# Nanobody design against Leptolyngbya adenylate kinase

The target is adenylate kinase from Leptolyngbya.

Target sequence: MTVQLIFLGLETASVNTQAAILSKQLGIPHISMIHLFSQFMRDRLCSDLQAILPSDTISPDTEKLAMLEVRLRQSDTRQGWILTDFPQCFTQAQSLHLLLEYMGYSQPQALYLSLTKHDLLERLSADQLAWNQRLLSPVIEYYQELDCLMMVDANTTPSIINEKILDRLQITILA

Starting nanobody (VHH), numbered sequentially along the chain: DVQLQASGGGSVQAGGSLRLSCVASQNIENIQLLGWYRQVPGSQRERVALIHLDRPRYAGSVEGRFTISRDNAKNSIYLQMNNLKPEDSAVYYCRALSESSYWGQGTQVTVSS

Here is the predicted structure of the unmutated complex.
């Protein structure tokens, strides 16, 4: 069984924590777009071609999608992968869909980790929460309309959240 | 901001046909998720049909009877409804999903037996 997941949430740390746990359990890579993009930029800054960095000729989303394509062609992704930190807005969600279709992937499942407003405001300012919600709401609606969204209540301990995720994926972990 | 104006509803006997139209205030050529939804009082809106990446999808209850289409030159979305049943009676809403979700005001369809 191939597991291809997009993890979503209004608070980045909780999403990445759960993705890392599941990655270890399933033996599939956790692909963080933040880490992938940061690694790419460090590699370019260490080259003699540093002055040729495209700041006005290629959009950041075009580069992110190109890097993701390269990453998803690596052999360690054959049994599945977990994507975090992308998409963060509707335009990115559409572009990701087109990329995955181009690469011959079936529609991956999107998993939304929901937190209460109270818990979110302990980690985010009200303005940041409102901004994140504004950008992410149409992404959630998009995956709902494609019948590929799973909602997981994340207002509990990390181990219980992980159990809920495994249950929604219908996956049993053998000790 | 995209405004959607739905029209074409009315009363028809079972087995009849209606064509719903939805005109957008702005160019919809680049909107890749367009749809028709319906709502009976006291129930949640349900998806009837959508176009995603120019491919139509239908609820099972309407497949083979309804056809969704778009005309980008007219900034319009259509729902051709054939072989109507009393169960199809509802308010029908058109939708465009982009950076925001845009809904039409609704048009009533009433199918009498």
């Amino acid at each position: 069984m191939t597991v291809q997941l997009i993890f979503l949430g209004l608070e980045t740390a909780s999403v990445n924590t759960q993705a890392a746990i599941l990655s270890k359990q399933l033996g599939i890579p956790h692909i963080s777009m933040i880490h992938l993009f940061s690694q790419f930029m460090r590699d370019r800054l260490c080259s003699d071609l540093q002055a040729i960095l495209p700041s006005d000729t290629i959009s950041p989303d075009t580069e992110k999608l190109a890097m993701l394509e390269v990453r998803l062609r690596q052999s360690d992704t054959r049994q599945g992968w977990i994507l975090t930190d992308f998409p963060q807005c509707f335009t990115q969600a559409q572009s990701l869909h087109l990329l995955l279709e181009y690469m011959g992937y079936s529609q991956p499942q999107a998993l939304y980790l929901s937190l209460t407003k109270h818990d979110l405001l302990e980690r985010l300012s009200a303005d940041q929460l409102a901004w994140n919600q504004r950008l992410l709401s149409p992404v959630i609606e998009y995956y709902q309309e494609l019948d590929c969204l799973m909602m997981v209540d994340a207002n509990t301990t990390p181990s219980i959240i992980n159990e809920k995720i495994l249950d929604r994926l219908q996956i049993t972990i053998l000790a | 901001d995209v405004q959607l104006q739905a029209s074409g509803g009315g009363s028809v006997q079972a087995g009849g046909s209606l064509r719903l139209s939805c005109v957008a205030s702005q160019n919809i050529e680049n909107i890749q998720l367009l749809g028709w939804y319906r709502q009976v009082p006291g129930s949640q809106r349900e998806r009837v049909a959508l176009i995603h990446l120019d491919r139509p999808r239908y609820a099972g209850s309407v497949e083979g009877r309804f056809t969704i289409s778009r005309d980008n030159a007219k900034n319009s979305i259509y729902l051709q409804m054939n072989n109507l049943k009393p169960e199809d009676s509802a308010v029908y809403y058109c939708r465009a999903l982009s950076e925001s979700s845009y809904w039409g005001q609704g048009t009533q369809v009433t199918v009498s037996s």

All structures and binding changes described here are computational predictions, not laboratory measurements.

## Trial 1: R55→F

Taken on its own, R55→F is predicted to disfavor binding. Binder R55, in CDR2, forms a salt bridge with target E101, whereas phenylalanine finds no steady partner. The neutral ring cannot pair with a carboxylate and gains no packing in exchange, which probably explains the loss. The starting nanobody remains the best design so far.

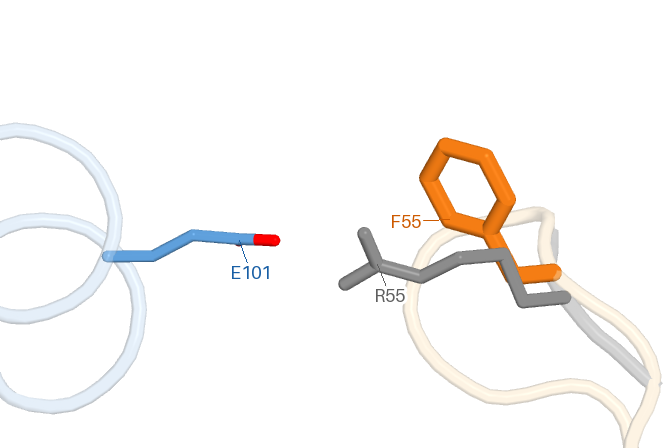
R55→F near target E101, with the old side chain in gray, the new one in orange and target residues in blue. These views use one predicted model apiece and draw its polar contacts as dashes; a bond that most other predictions lack is treated as absent in the text.

## Trial 2: R95→T/L97→K

Predicted binding of the target after R95→T/L97→K deteriorates sharply. In the binder's CDR3, R95 forms salt bridges with target E141 and E145, and L97 rests against target F90, E141 and Y142. The variant cannot be placed reliably, so its contacts are unknown. Threonine gives up the charge pairing, and lysine brings a charge to a partly aromatic surface. Either could be responsible, and neither is kept.

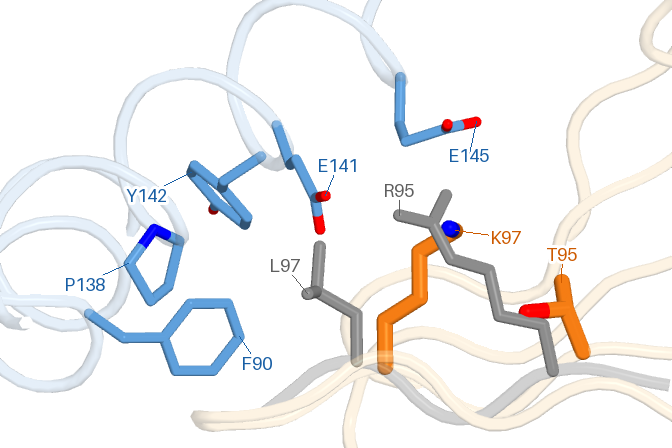
R95→T/L97→K with target F90, P138, E141, Y142 and E145.

## Trial 3: L50→I/R57→H

Modelled binding by the L50→I/R57→H variant trails far behind that of the best design so far. Both positions lie in CDR2, where L50 only grazes target E145 and R57 forms a salt bridge with target D147. No dependable binding arrangement emerges. Histidine, shorter and mostly uncharged, is a poor substitute in a salt bridge, but the branched isoleucine may also disturb the nanobody locally. Both replacements are dropped.

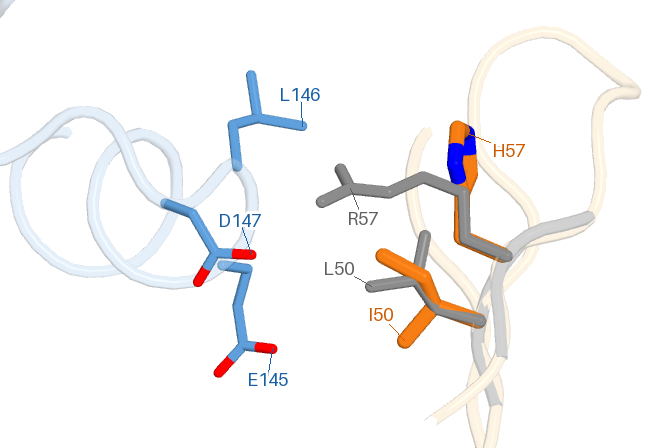
L50→I/R57→H laid onto the earlier design's pose, with target E145, L146 and D147.

## Trial 4: S101→Y

S101→Y yields a binder expected to grip the target much less firmly than the best design so far. The binder's S101, in CDR3, makes a hydrogen bond to target E141. With tyrosine, the position of the nanobody becomes uncertain. Tyrosine also has a hydroxyl, but carries it at the end of a bulky ring, so it probably cannot reproduce serine's close approach. Serine stays.

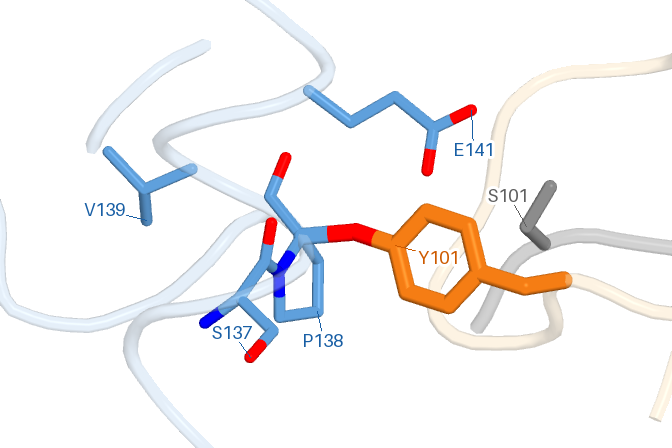
S101→Y with target S137, P138, V139 and E141.

## Trial 5: L97→Y

With L97→Y, predicted affinity for the target falls steeply. Binder L97 fits against the rings of target F90 and Y142 and alongside E141, while the tyrosine variant has no trustworthy placement. An aromatic residue might seem a natural partner for those rings, but a rigid side chain with a polar tip may not fit the available space. The replacement is discarded.

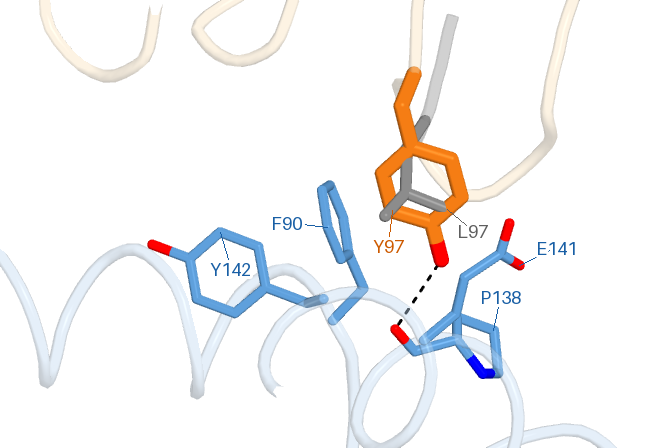
L97→Y with target F90, P138, E141 and Y142.

## Trial 6: S101→E

By itself, S101→E appears to strongly disfavor binding in the prediction. It exchanges the serine that hydrogen-bonds to target E141 for another carboxylate, and the complex is no longer well defined. Repulsion between like charges is plausible. Since tyrosine also fares badly here, the common cause may simply be the loss of a small hydrogen-bond donor. Serine is again retained.

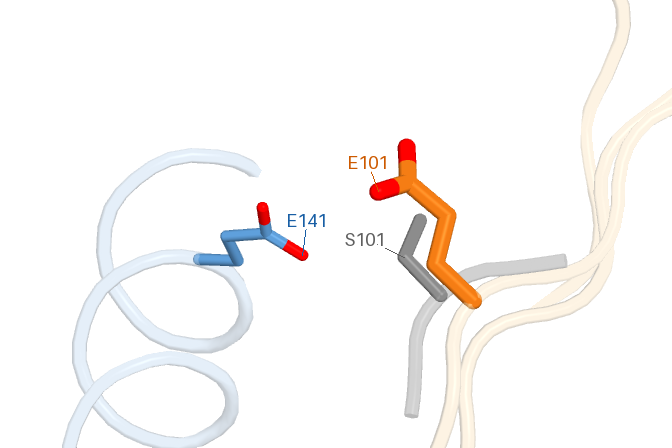
S101→E beside target E141.

## Trial 7: N30→S/H52→N

After N30→S/H52→N, computed binding of the target weakens. CDR1 position 30 only brushes target Q94 with either side chain. In CDR2, H52 lies against target H97, Y142 and L146 and hydrogen-bonds to Y142. Asparagine keeps the L146 contact and hydrogen-bonds to target H97, but loses Y142.

Elsewhere, binder Q32 gains a hydrogen bond to target Q94, and binder R57 gains one to the backbone of target L146. However, binder L53 leaves target L98, and binder E99 loses its hydrogen bond to target T91. The new polar contacts apparently do not make up for the losses. The contacts point to position 52, though it is not tested alone, and the pair is dropped.

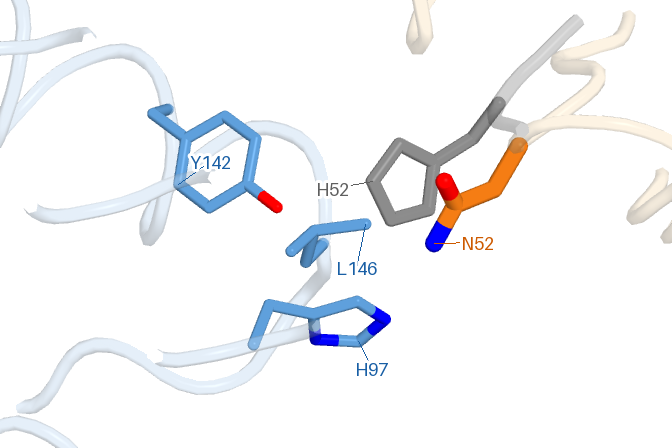
H52→N with target H97, Y142 and L146.

## Trial 8: R95→D

Predicted binding by the R95→D variant falls far short of that of the best design so far. Arginine's salt bridges to target E141 and E145 cannot be made by aspartate, and the variant has no reliable docking position. Together with the earlier variant containing threonine here, this suggests that the acidic patch needs a long, positively charged partner. R95 stays.

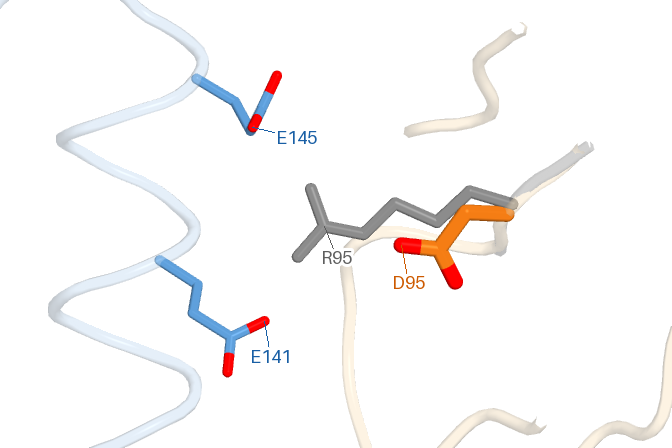
R95→D laid onto the earlier design's pose, with target E141 and E145.

## Trial 9: L97→S

L97→S gives a binder predicted to hold the target far more loosely than the best design so far. Serine is probably too small and polar to replace leucine against target F90, E141 and Y142, although the modelled complex is too uncertain to show this. Read alongside tyrosine, the result suggests that the site needs nonpolar bulk of a suitable shape. Serine is not adopted.

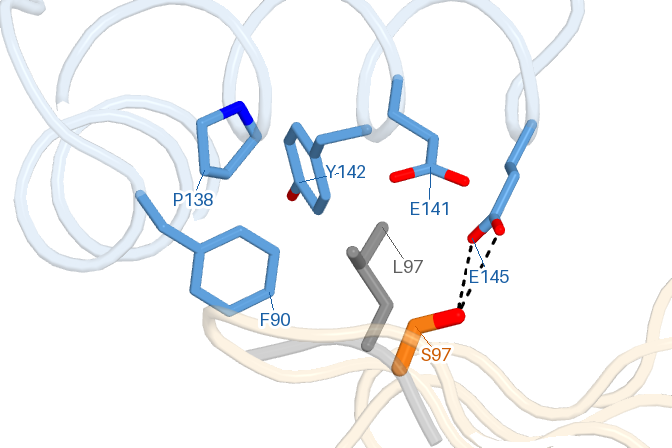
L97→S with target F90, P138, E141, Y142 and E145.

## Trial 10: E99→V

In the event of E99→V, affinity for the target is expected to decrease. Binder E99, in CDR3, hydrogen-bonds to target T91. Valine's side chain cannot make that bond, and its branching may also alter the loop. These remain inferences, because the variant does not settle convincingly on the target. Glutamate is kept.

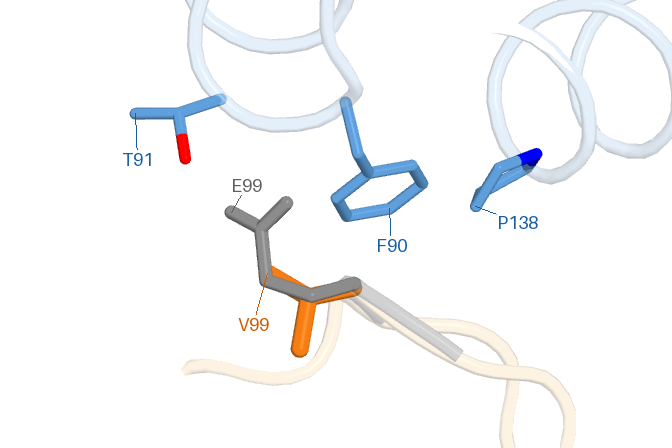
E99→V with target F90, T91 and P138.

## Trial 11: Q32→T

Taken alone, Q32→T appears to be binding-neutral in the model. Binder Q32, in CDR1, leans against target Q94. Threonine keeps that contact, adds a hydrogen bond to it, and also touches target F90 and Y142. Meanwhile, neighboring binder L33 loses contact with Y142. The gains and the loss may cancel, so a wider set of contacts at one position need not mean a better interface. The replacement is not carried forward.

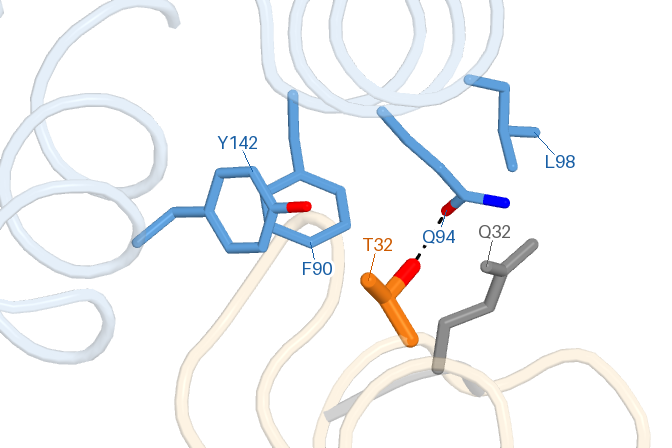
Q32→T with target F90, Q94, L98 and Y142.

## Trial 12: L53→N/S101→Y

Modelled binding of the target after L53→N/S101→Y worsens greatly. Originally, CDR2 residue L53 makes a hydrophobic contact with target L98, and binder S101 hydrogen-bonds to target E141. The variant's placement is unresolved. Asparagine is an unlikely partner for leucine, but S101→Y causes a large predicted loss by itself, so this trial says little about position 53. Neither replacement is kept.

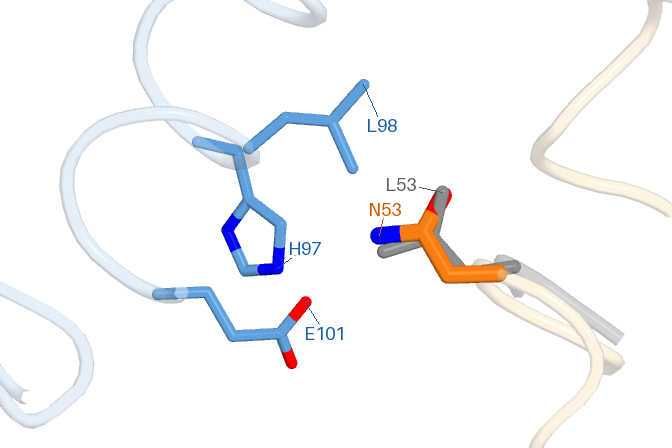
L53→N with target H97, L98 and E101.

## Trial 13: L53→F

Predicted binding by the L53→F variant surpasses that of the best design so far. Where leucine reaches only target L98, phenylalanine spreads across Q94, H97 and L98 on the same target helix. Its broad, flat ring probably covers this surface more fully while preserving the hydrophobic contact.

The surroundings adjust too. Binder R57 gains a hydrogen bond to the backbone of target L146, and binder E99 comes against target F90, while binder L97 loses contact with target Y142. L53→F is carried forward, and this variant becomes the best design so far.

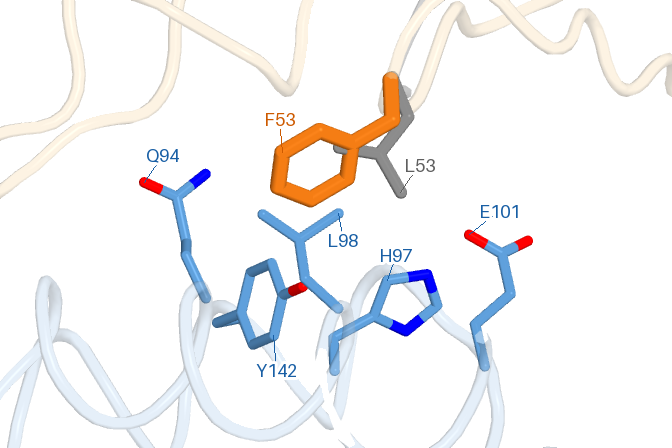
L53→F with target Q94, H97, L98, E101 and Y142.

## Trial 14: L50→W/S98→N

L50→W/S98→N yields a binder with a much weaker predicted grip than the best design so far. Binder position 50 trades a glancing contact with target E145 for an equally faint one with D147. In CDR3, S98 skims target F90 and P138, whereas asparagine sits more fully against F90.

Binder R57 loses its hydrogen bond to the target L146 backbone, and binder R95 no longer lies closely against target E145. The large tryptophan may displace these arginines, but the two replacements cannot be separated, and the contacts only partly explain so large a drop. Both are discarded.

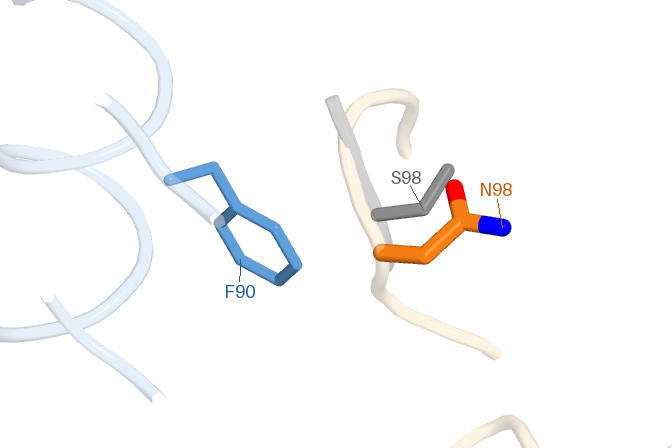
S98→N beside target F90.

## Trial 15: L50→H/R57→W

Given L50→H/R57→W, predicted affinity for the target decreases. Histidine at binder position 50 lies against target E145 and hydrogen-bonds to it, where leucine hardly reaches. Tryptophan, however, only brushes target D147, giving up R57's salt bridge to that residue along with its packing and backbone hydrogen bond at target L146.

Binder L97 regains target Y142, while binder R95 loses its packing against target E145. The lost arginine contacts plausibly outweigh what histidine adds, though neither replacement is isolated. The pair is not retained.

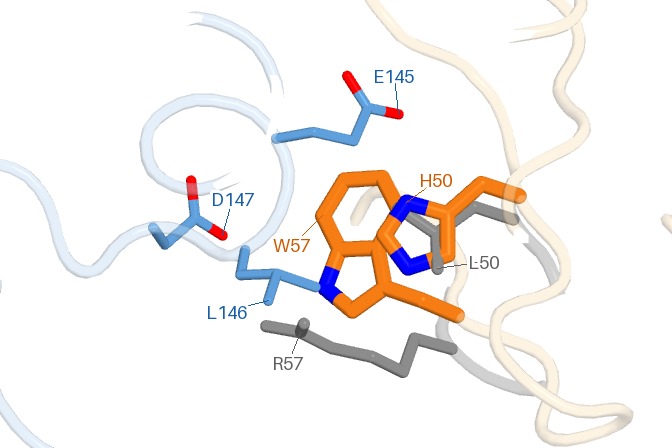
L50→H/R57→W with target E145, L146 and D147.

## Trial 16: R95→G/E99→I

Taken together, R95→G/E99→I is predicted to strongly disfavor binding. Glycine removes the side chain that pairs with target E141 and E145. Isoleucine replaces a glutamate that touches target F90 and hydrogen-bonds to target T91. No credible arrangement of the complex emerges. The result agrees with earlier losses at both binder positions, without showing how much each contributes. Both replacements are dropped.

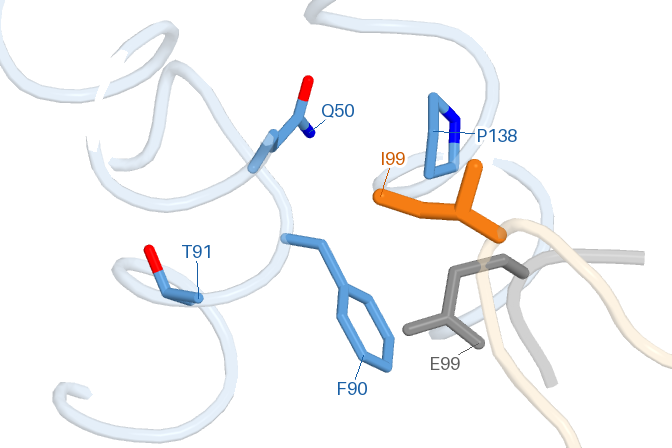
E99→I with target Q50, F90, T91 and P138.

## Trial 17: L33→F/L97→M

Computed binding of the target after L33→F/L97→M improves. In the best design so far, CDR1 residue L33 touches target Y142, and phenylalanine extends this to target E145. Binder L97 at this stage lies against target E141 and E145, whereas methionine reaches F90, E141 and Y142.

Methionine is nonpolar like leucine but unbranched and flexible, so it may fit between the target's rings in a way that tyrosine, serine and lysine do not. The added ring at position 33 may fill the adjoining space. The gain belongs to the pair, and both replacements are kept.

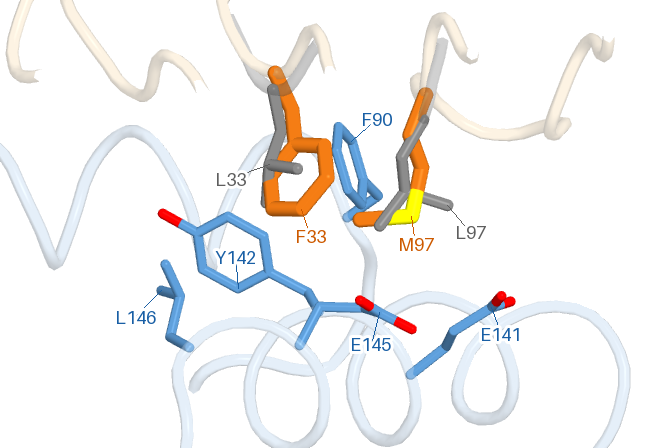
L33→F/L97→M with target F90, E141, Y142, E145 and L146.

## The final design and what the target favors

The best design overall carries L33→F/L53→F/L97→M. Its predicted binding is far better than that of the starting nanobody, and the modelled interface is moderately confident.

Final sequence: DVQLQASGGGSVQAGGSLRLSCVASQNIENIQFLGWYRQVPGSQRERVALIHFDRPRYAGSVEGRFTISRDNAKNSIYLQMNNLKPEDSAVYYCRAMSESSYWGQGTQVTVSS

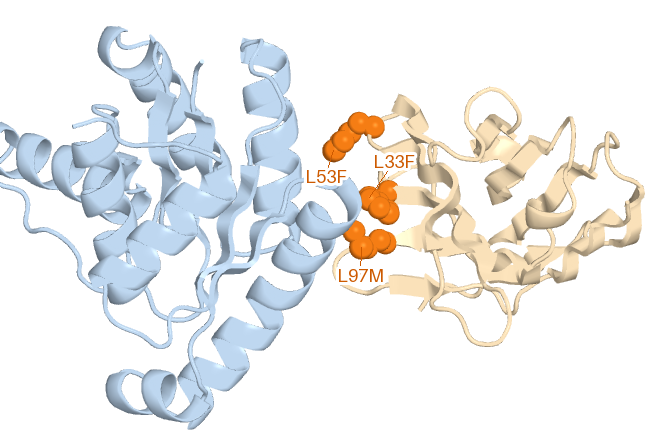
The whole final complex, with the target in pale blue, the binder in pale orange and side chains that differ from the start as orange spheres.

The predictions favor well-fitted nonpolar side chains against the target's helices. Binder F53 covers target Q94, H97 and L98, and is the only replacement shown to help on its own. Binder F33 and M97 together cover target F90, E141, Y142 and E145. Between these areas, binder H52 contacts target H97, Y142 and L146 and hydrogen-bonds to Y142.

They also favor arginines facing the target's acidic residues. Binder R95 pairs with target E141 and E145, and binder R55 with target E101. Framework R47 pairs with target E145 and D147, and framework Y37 hydrogen-bonds to E145, although neither framework position is varied. Binder R57 ends up holding target L146 through packing and a backbone hydrogen bond.

Among the binder's other polar positions, the predictions favor glutamate at 99, which bonds to target T91, and a small serine at 101, even though its initial bond to target E141 is not evident in the final model. Position 32 accepts either glutamine or threonine.

The changes to avoid, on these predictions, are removing the interface arginines, placing acidic side chains opposite target E141 and E145, enlarging binder position 101, and putting a polar or rigid aromatic residue at binder position 97. Added bulk is favored where it extends existing packing and leaves the main charge pairs intact.